Substitutions in a minibinder against a Pseudomonadota recombinase family protein

The target is a recombinase family protein from Pseudomonadota, possibly a single domain of it.

Target sequence: MARISYYRCSSDTQSIEAQRAALGGQFDREFSDEGVSGATLAADRPGFAKLLSFIRDGDSLHLYALDRLGRDALDVQATVRKLLEMGVTIDVRGLGVNGGAKVGHSAA

Starting binder sequence: PNPFEGEDLVEIVRQNGNPEQLAEAFIELNSRMIREGKVSEVERRALEQQIEEARELLRELRQ

All structures and binding effects described here are computed, not measured.

Round 1. P3→W with L29→Q likely makes the binder looser than the starting design, which serves as the reference. In the binder's N-terminal loop, W3 keeps the contact with target L74 and adds A73. On helix 2, L29 rests against target D67 and V76, whereas Q29 meets L66 and V76 and hydrogen-bonds to the D67 backbone. Binder F4 loses target L74, and binder F26 loses V76. A polar amide may suit this largely nonpolar patch poorly.

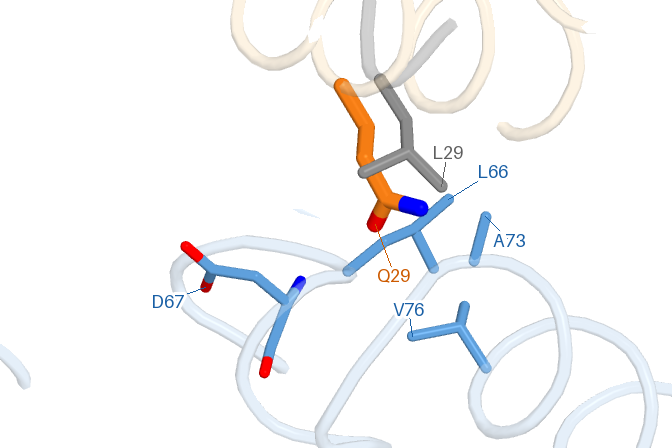
L29→Q beside target L66, D67, A73 and V76, with the old side chain gray, the new one orange and target residues blue. Here and below, any dashes link polar atoms that lie close in one sampled model; the text follows the consensus of the predictions, so the two can differ.

Round 2. Taken together, L22→F, R32→F and R35→I appear to disfavor predicted binding strongly. All lie on helix 2, where in the reference L22 touches target L66, R32 forms a salt bridge with target D67, and R35 has no consistent partner. The variant cannot be placed reliably on the target, so its contacts offer no explanation.

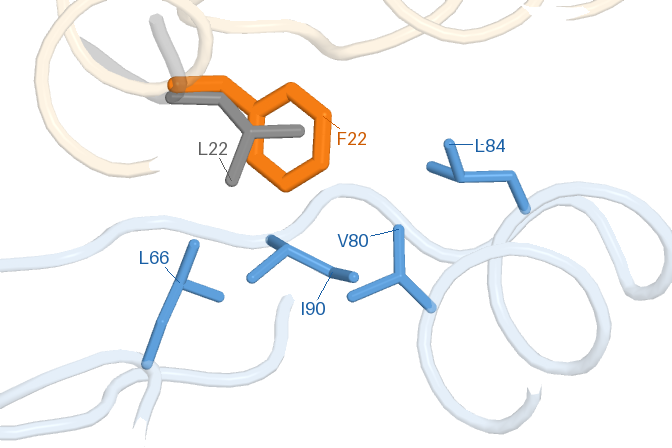
L22→F with target L66, V80, L84 and I90.

Round 3. The takeaway for F4→Y with L29→I is that predicted binding deteriorates. Y4 retains the contacts with target A73 and L74, and I29 those with target D67 and V76. The unchanged contacts leave the decline unexplained, although β-branched isoleucine generally favors a helix less than leucine does.

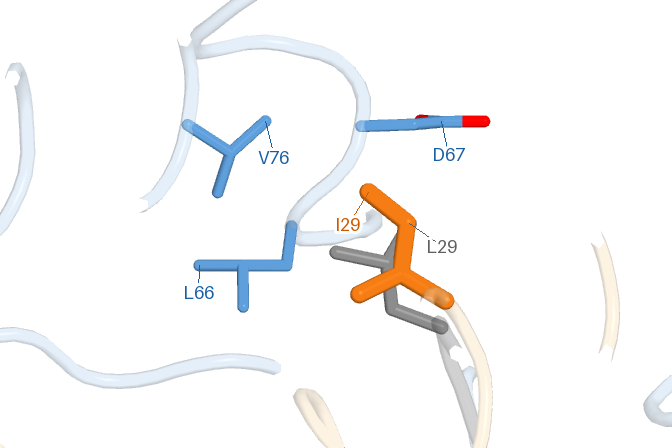
L29→I with target L66, D67 and V76.

Round 4. For E28→M with L29→F, the computed call is better, and the variant becomes the reference. On helix 2, M28 settles against target L95, which E28 only grazes. F29 keeps target D67 and V76 and extends to L66 and A73. Binder M33 gains target R71, while binder F26 loses V76. Both substitutions plausibly bury more nonpolar surface, but their contributions cannot be separated.

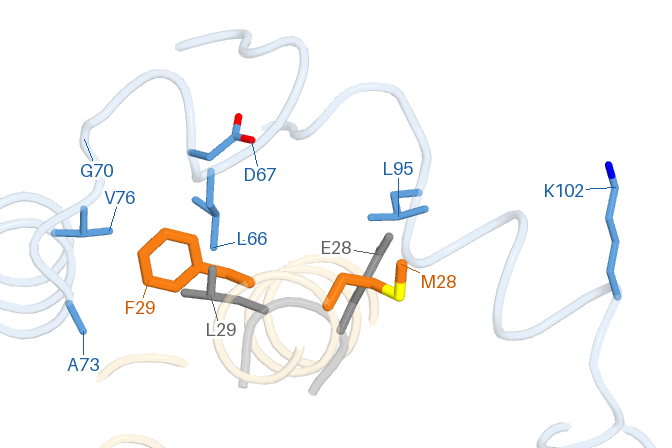
L29→F and E28→M with target L66, D67, G70, A73, V76, L95 and K102.

Round 5. Predicted binding by the L22→F, F29→Y variant trails that of the reference. F22 reaches beyond target L66 to V80, L84 and I90, and Y29 keeps the partners of F29. Nearby contacts rearrange, with binder Q15, N16 and N21's predecessor Q21 losing their packing against target L84, I90 and D91, respectively. The larger ring at 22 may crowd its neighbors, or the hydroxyl at 29 may be costly to bury.

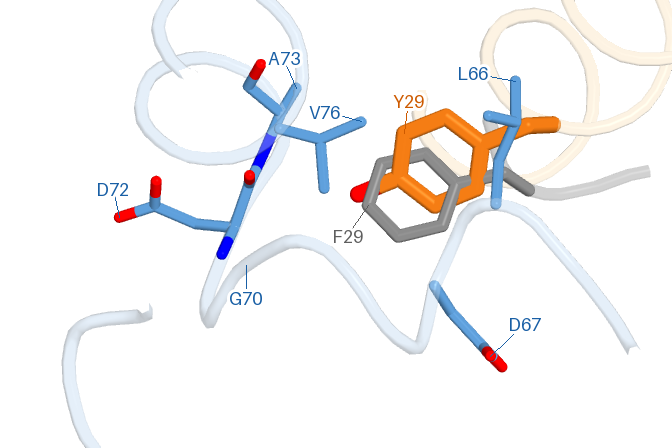
F29→Y with target L66, D67, G70, D72, A73 and V76.

Round 6. E7→D, Q15→V and Q50→Y likely make the binder much looser than the reference. On helix 1, the shorter D7 and V15 give up a salt bridge with target R81 and a contact with target L84, although binder D8 and I12 pick up those partners. On helix 3, Y50 leans on target Q77 without the hydrogen bond that Q50 makes. That loss may contribute, as may a new approach of binder E43 to the similarly charged target D72.

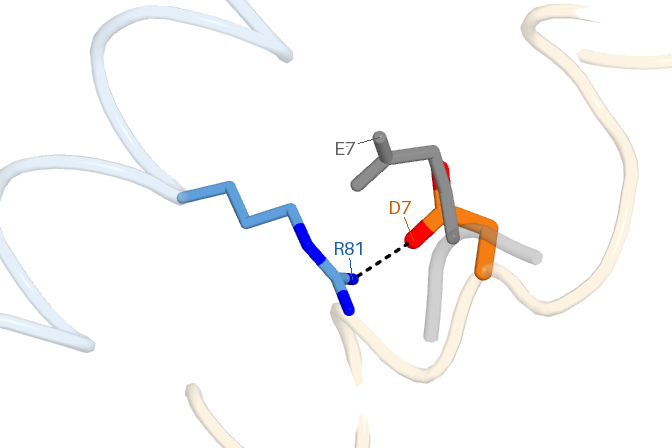
E7→D with target R81, the old binder superposed on the new pose.

Round 7. As a set, E7→K, E20→D and F26→Y appear to disfavor predicted binding. K7 cannot pair with the positive target R81, which again turns to binder D8. D20 brushes target V97, where E20 has no regular partner. On helix 2, Y26 keeps target L66 and V80 but loses Q77, which binder L9 also releases. Either the charge reversal or a hydroxyl near nonpolar residues could be responsible.

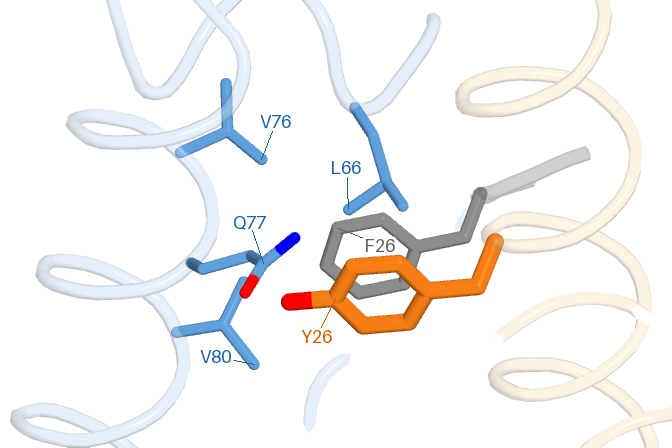
F26→Y with target L66, V76, Q77 and V80.

Round 8. The takeaway for Q21→N is that predicted binding improves, and this variant is the new reference. Position 21, on helix 2, faces a target strand. Q21 touches target D91 and V92 and hydrogen-bonds to D91 and the V92 backbone, while N21 retains only the D91 packing and the backbone bond. Contacts alone do not explain the gain, but the shorter amide may make that bond with less strain or less loss of flexibility.

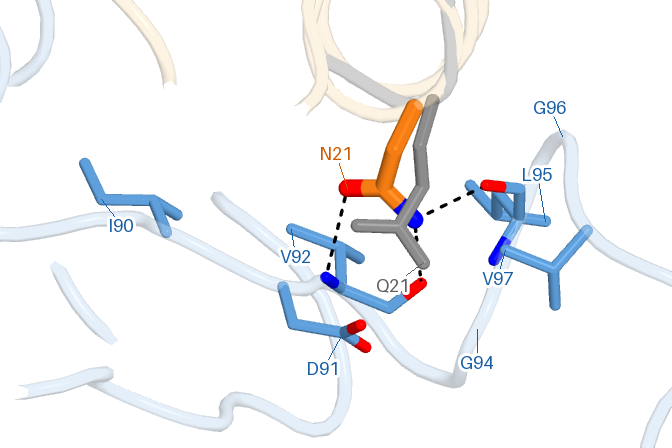
Q21→N with target I90, D91, V92, G94, L95, G96 and V97.

Round 9. For F4→W with L9→F, the computed call is no appreciable difference, so the reference stands. W4 covers target A73, L74 and Q77 just as F4 does. On helix 1, F9 loses the contact L9 makes with target Q77, and binder Q15 leaves target L84. The loop seems to have room for a larger ring, and the lost contacts may be minor.

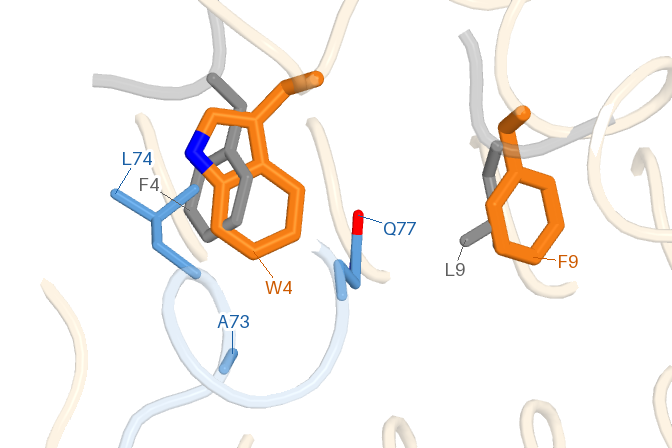
F4→W and L9→F with target A73, L74 and Q77.

Round 10. Predicted binding by the I12→F, N21→E, F29→H variant falls far behind that of the reference. On helix 1, F12 keeps target R81 and adds L84, which binder Q15 loses. E21 gives up the bond to the target V92 backbone and places a negative charge beside target D91. The smaller, more polar H29 holds target L66 and D67 but not A73 or V76. Repulsion and reduced nonpolar coverage may both contribute.

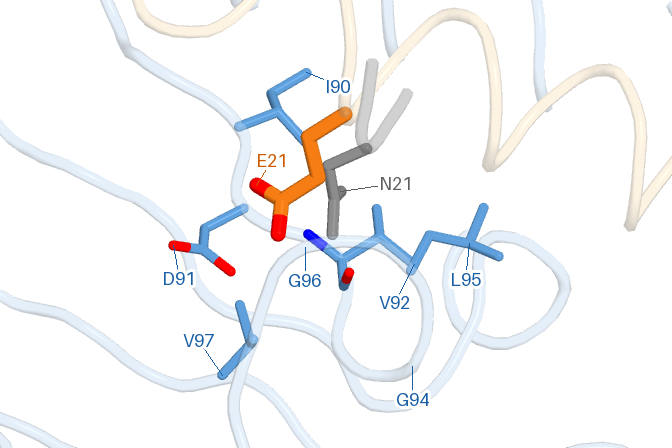
N21→E with target I90, D91, V92, G94, L95, G96 and V97.

Round 11. L47→W likely makes the binder looser than the reference. From helix 3, W47 presses against target A73, which L47 scarcely reaches. Meanwhile, binder E7 loses its salt bridge with target R81, and target L84 passes from binder Q15 to I12. The bulky indole may gain its local contact by shifting the binder's fit elsewhere.

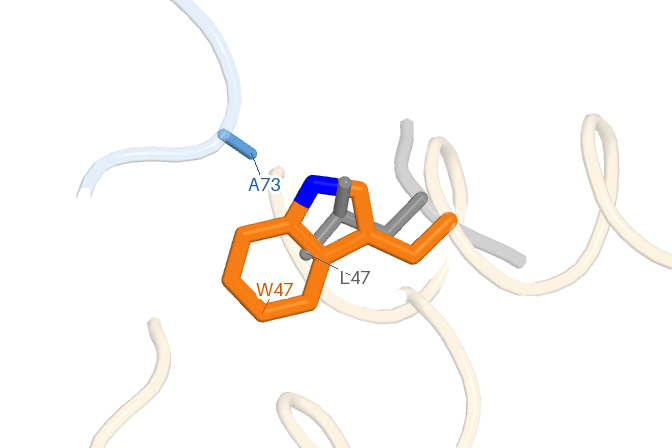
L47→W with target A73.

Round 12. In combination, I12→E and L47→F appear to disfavor predicted binding. E12 keeps the contact with target R81 and adds a salt bridge to it, but also approaches the negative target E85. F47 meets target A73 and Q77, while binder F4 loses both and binder P3 loses L74. Repulsion may offset the new ion pair, and an aromatic residue at 47 may again disturb the fit, here by displacing the N-terminal loop.

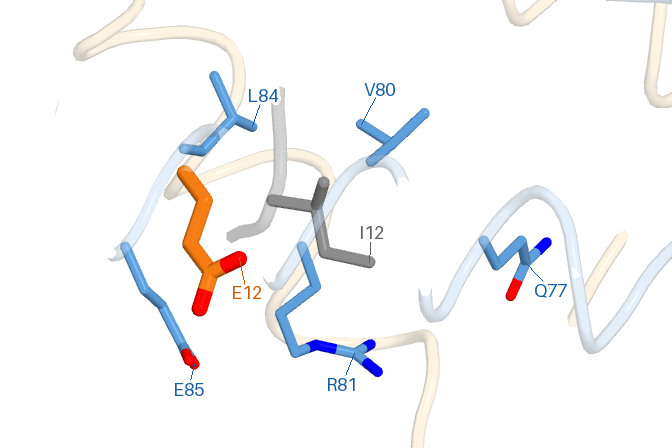
I12→E with target Q77, V80, R81, L84 and E85.

Round 13. The takeaway for K38→Q is that predicted binding holds steady, and the substitution is not retained. K38 sits in a binder loop near the positive target R71, whereas neutral Q38 has no lasting partner. Removing this like-charge pairing brings no evident benefit, perhaps because water already screens it.

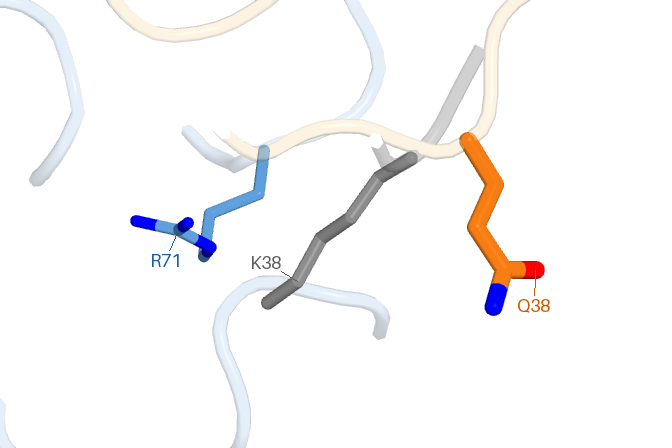
K38→Q with target R71.

Round 14. For F4→L, E5→T and R32→K, the computed call is better, and all are carried into the reference. F4 lies against target A73, L74 and Q77, whereas L4 makes a backbone hydrogen bond to Q77. Neither E5 nor T5 engages the target consistently, and K32 preserves the salt bridge with target D67. Binder E7, Q15 and F26 lose target R81, L84 and Q77, respectively. A reseated loop could explain the gain, but no substitution is isolated.

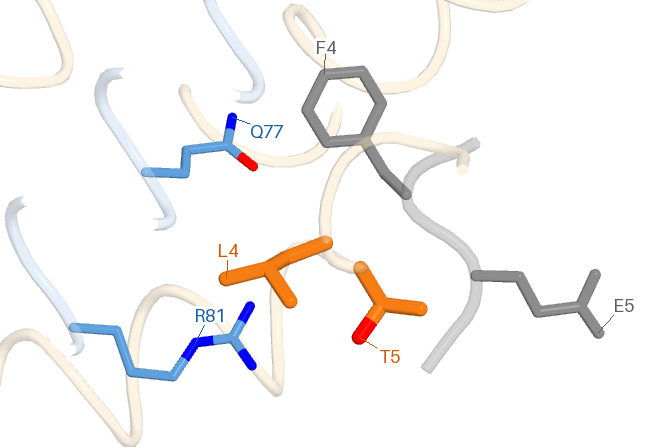
F4→L and E5→T with target Q77 and R81, the old binder superposed on the new pose.

Round 15. Predicted binding by the L4→Q, I12→L variant trails that of the reference. Q4 loses the backbone hydrogen bond to target Q77, and binder P3 comes away from target L74. L12 broadens its contact from target R81 to include V80 and L84. Release of the N-terminal loop may outweigh the wider packing on helix 1.

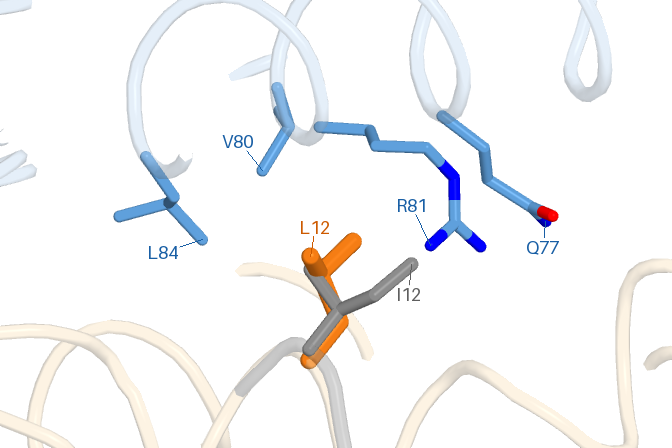
I12→L with target Q77, V80, R81 and L84.

Round 16. E24→R, F29→W and M33→K, all on helix 2, likely make the binder much looser than the reference. R24 touches target L95 as E24 does. W29 keeps the partners of F29 and spreads to target R71 and D72. K33 only skims R71, against which M33 rests. The indole may be too large, and the added positive charge may be unwelcome near the target arginine.

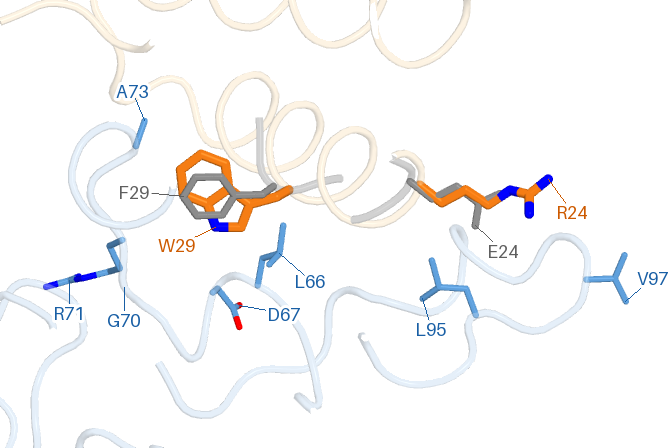
F29→W and E24→R with target L66, D67, G70, R71, A73, L95 and V97.

Round 17. Taken on its own, A25→P appears to disfavor predicted binding strongly. P25 touches target L66 and V92 just as A25 does, but binder L4 trades its hydrogen bond to target Q77 for a contact with L74. Proline lacks the backbone NH that a helix needs, so it probably distorts helix 2, which carries much of the interface.

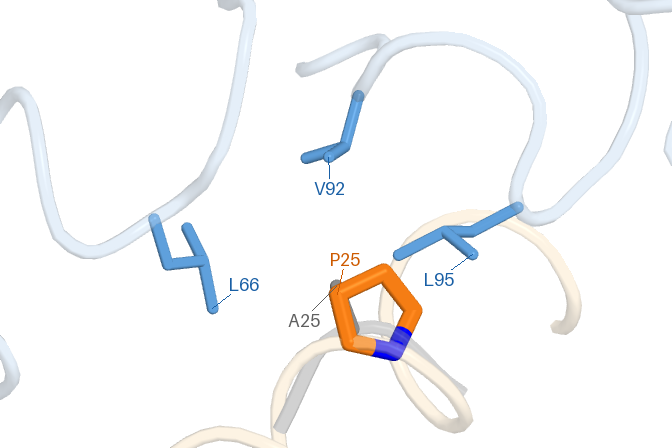
A25→P with target L66, V92 and L95.

Round 18. The takeaway for I12→A with F29→W is that predicted binding deteriorates sharply. The small A12 loses target R81 and only grazes L84. W29 holds target L66, D67 and V76 but misses A73, and binder L4 again loses its bond to target Q77. Both W29 variants fare much worse, which suggests a size limit, although each carries other substitutions.

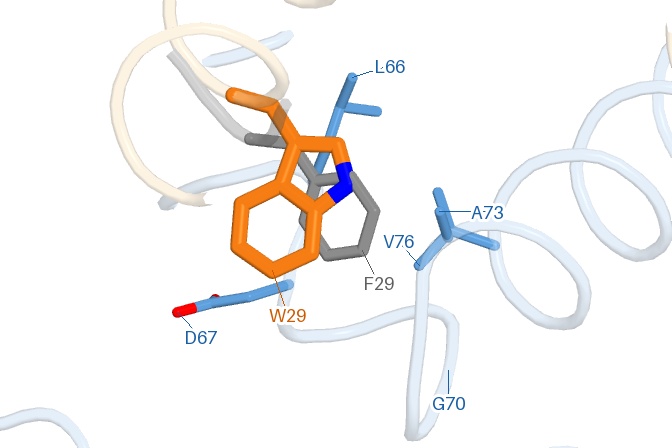
F29→W with target L66, D67, G70, A73 and V76.

Round 19. For K32→Y, the computed call is essentially no difference, and K32 stays. Y32 gives up the salt bridge with target D67 and finds no stable partner, while binder N21, E24 and M28 gain contacts with target V92, G96 and V103, respectively. The salt bridge either contributes little or is compensated by these gains.

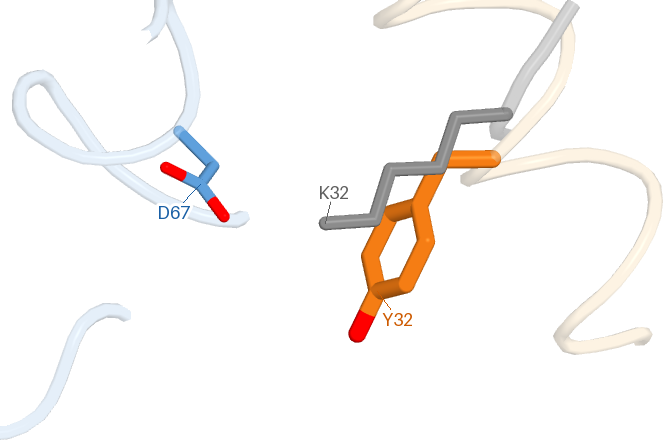
K32→Y with target D67.

The best design overall is the round 14 variant, carrying F4→L, E5→T, Q21→N, E28→M, L29→F and R32→K. It is predicted to bind far better than the starting design, and its interface is modelled with confidence.

Final binder sequence: PNPLTGEDLVEIVRQNGNPENLAEAFIMFNSKMIREGKVSEVERRALEQQIEEARELLRELRQ

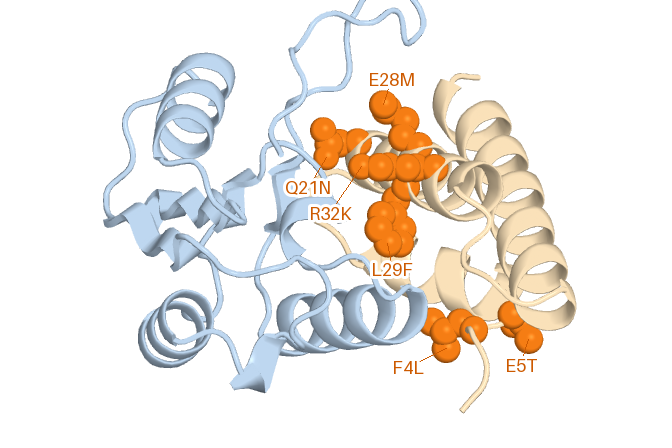
The whole final complex, with the target pale blue, the binder pale orange and side chains that differ from the start as orange spheres.

Against this target, the predictions favor a binder whose helix 2 lays nonpolar side chains across target L66, A73, V76, V80 and V92. Binder L22, A25, F26 and F29 form this core, with M33 against target R71. Phenylalanine is the preferred residue at 29, adopted together with M28. At 21, the short, neutral asparagine is favored, bonding to the target V92 backbone while binder N16 bonds to that of I90.

Around the core, the favored design places binder I12 against target R81 and P3 against L74, with the L4 backbone and Q50 hydrogen-bonding to target Q77. Binder K32 pairs with target D67, but positions 32 and 38 each tolerate an uncharged replacement.

The predictions argue most directly against proline at binder position 25 and tryptophan at 47. With less certainty, because the substitutions come in groups, they disfavor polar or oversized residues at 29, phenylalanine at 22, tyrosine at 26, and acidic side chains near target D91 or E85. Throughout, additional contacts are a poor guide to predicted binding when they come at the expense of the existing fit.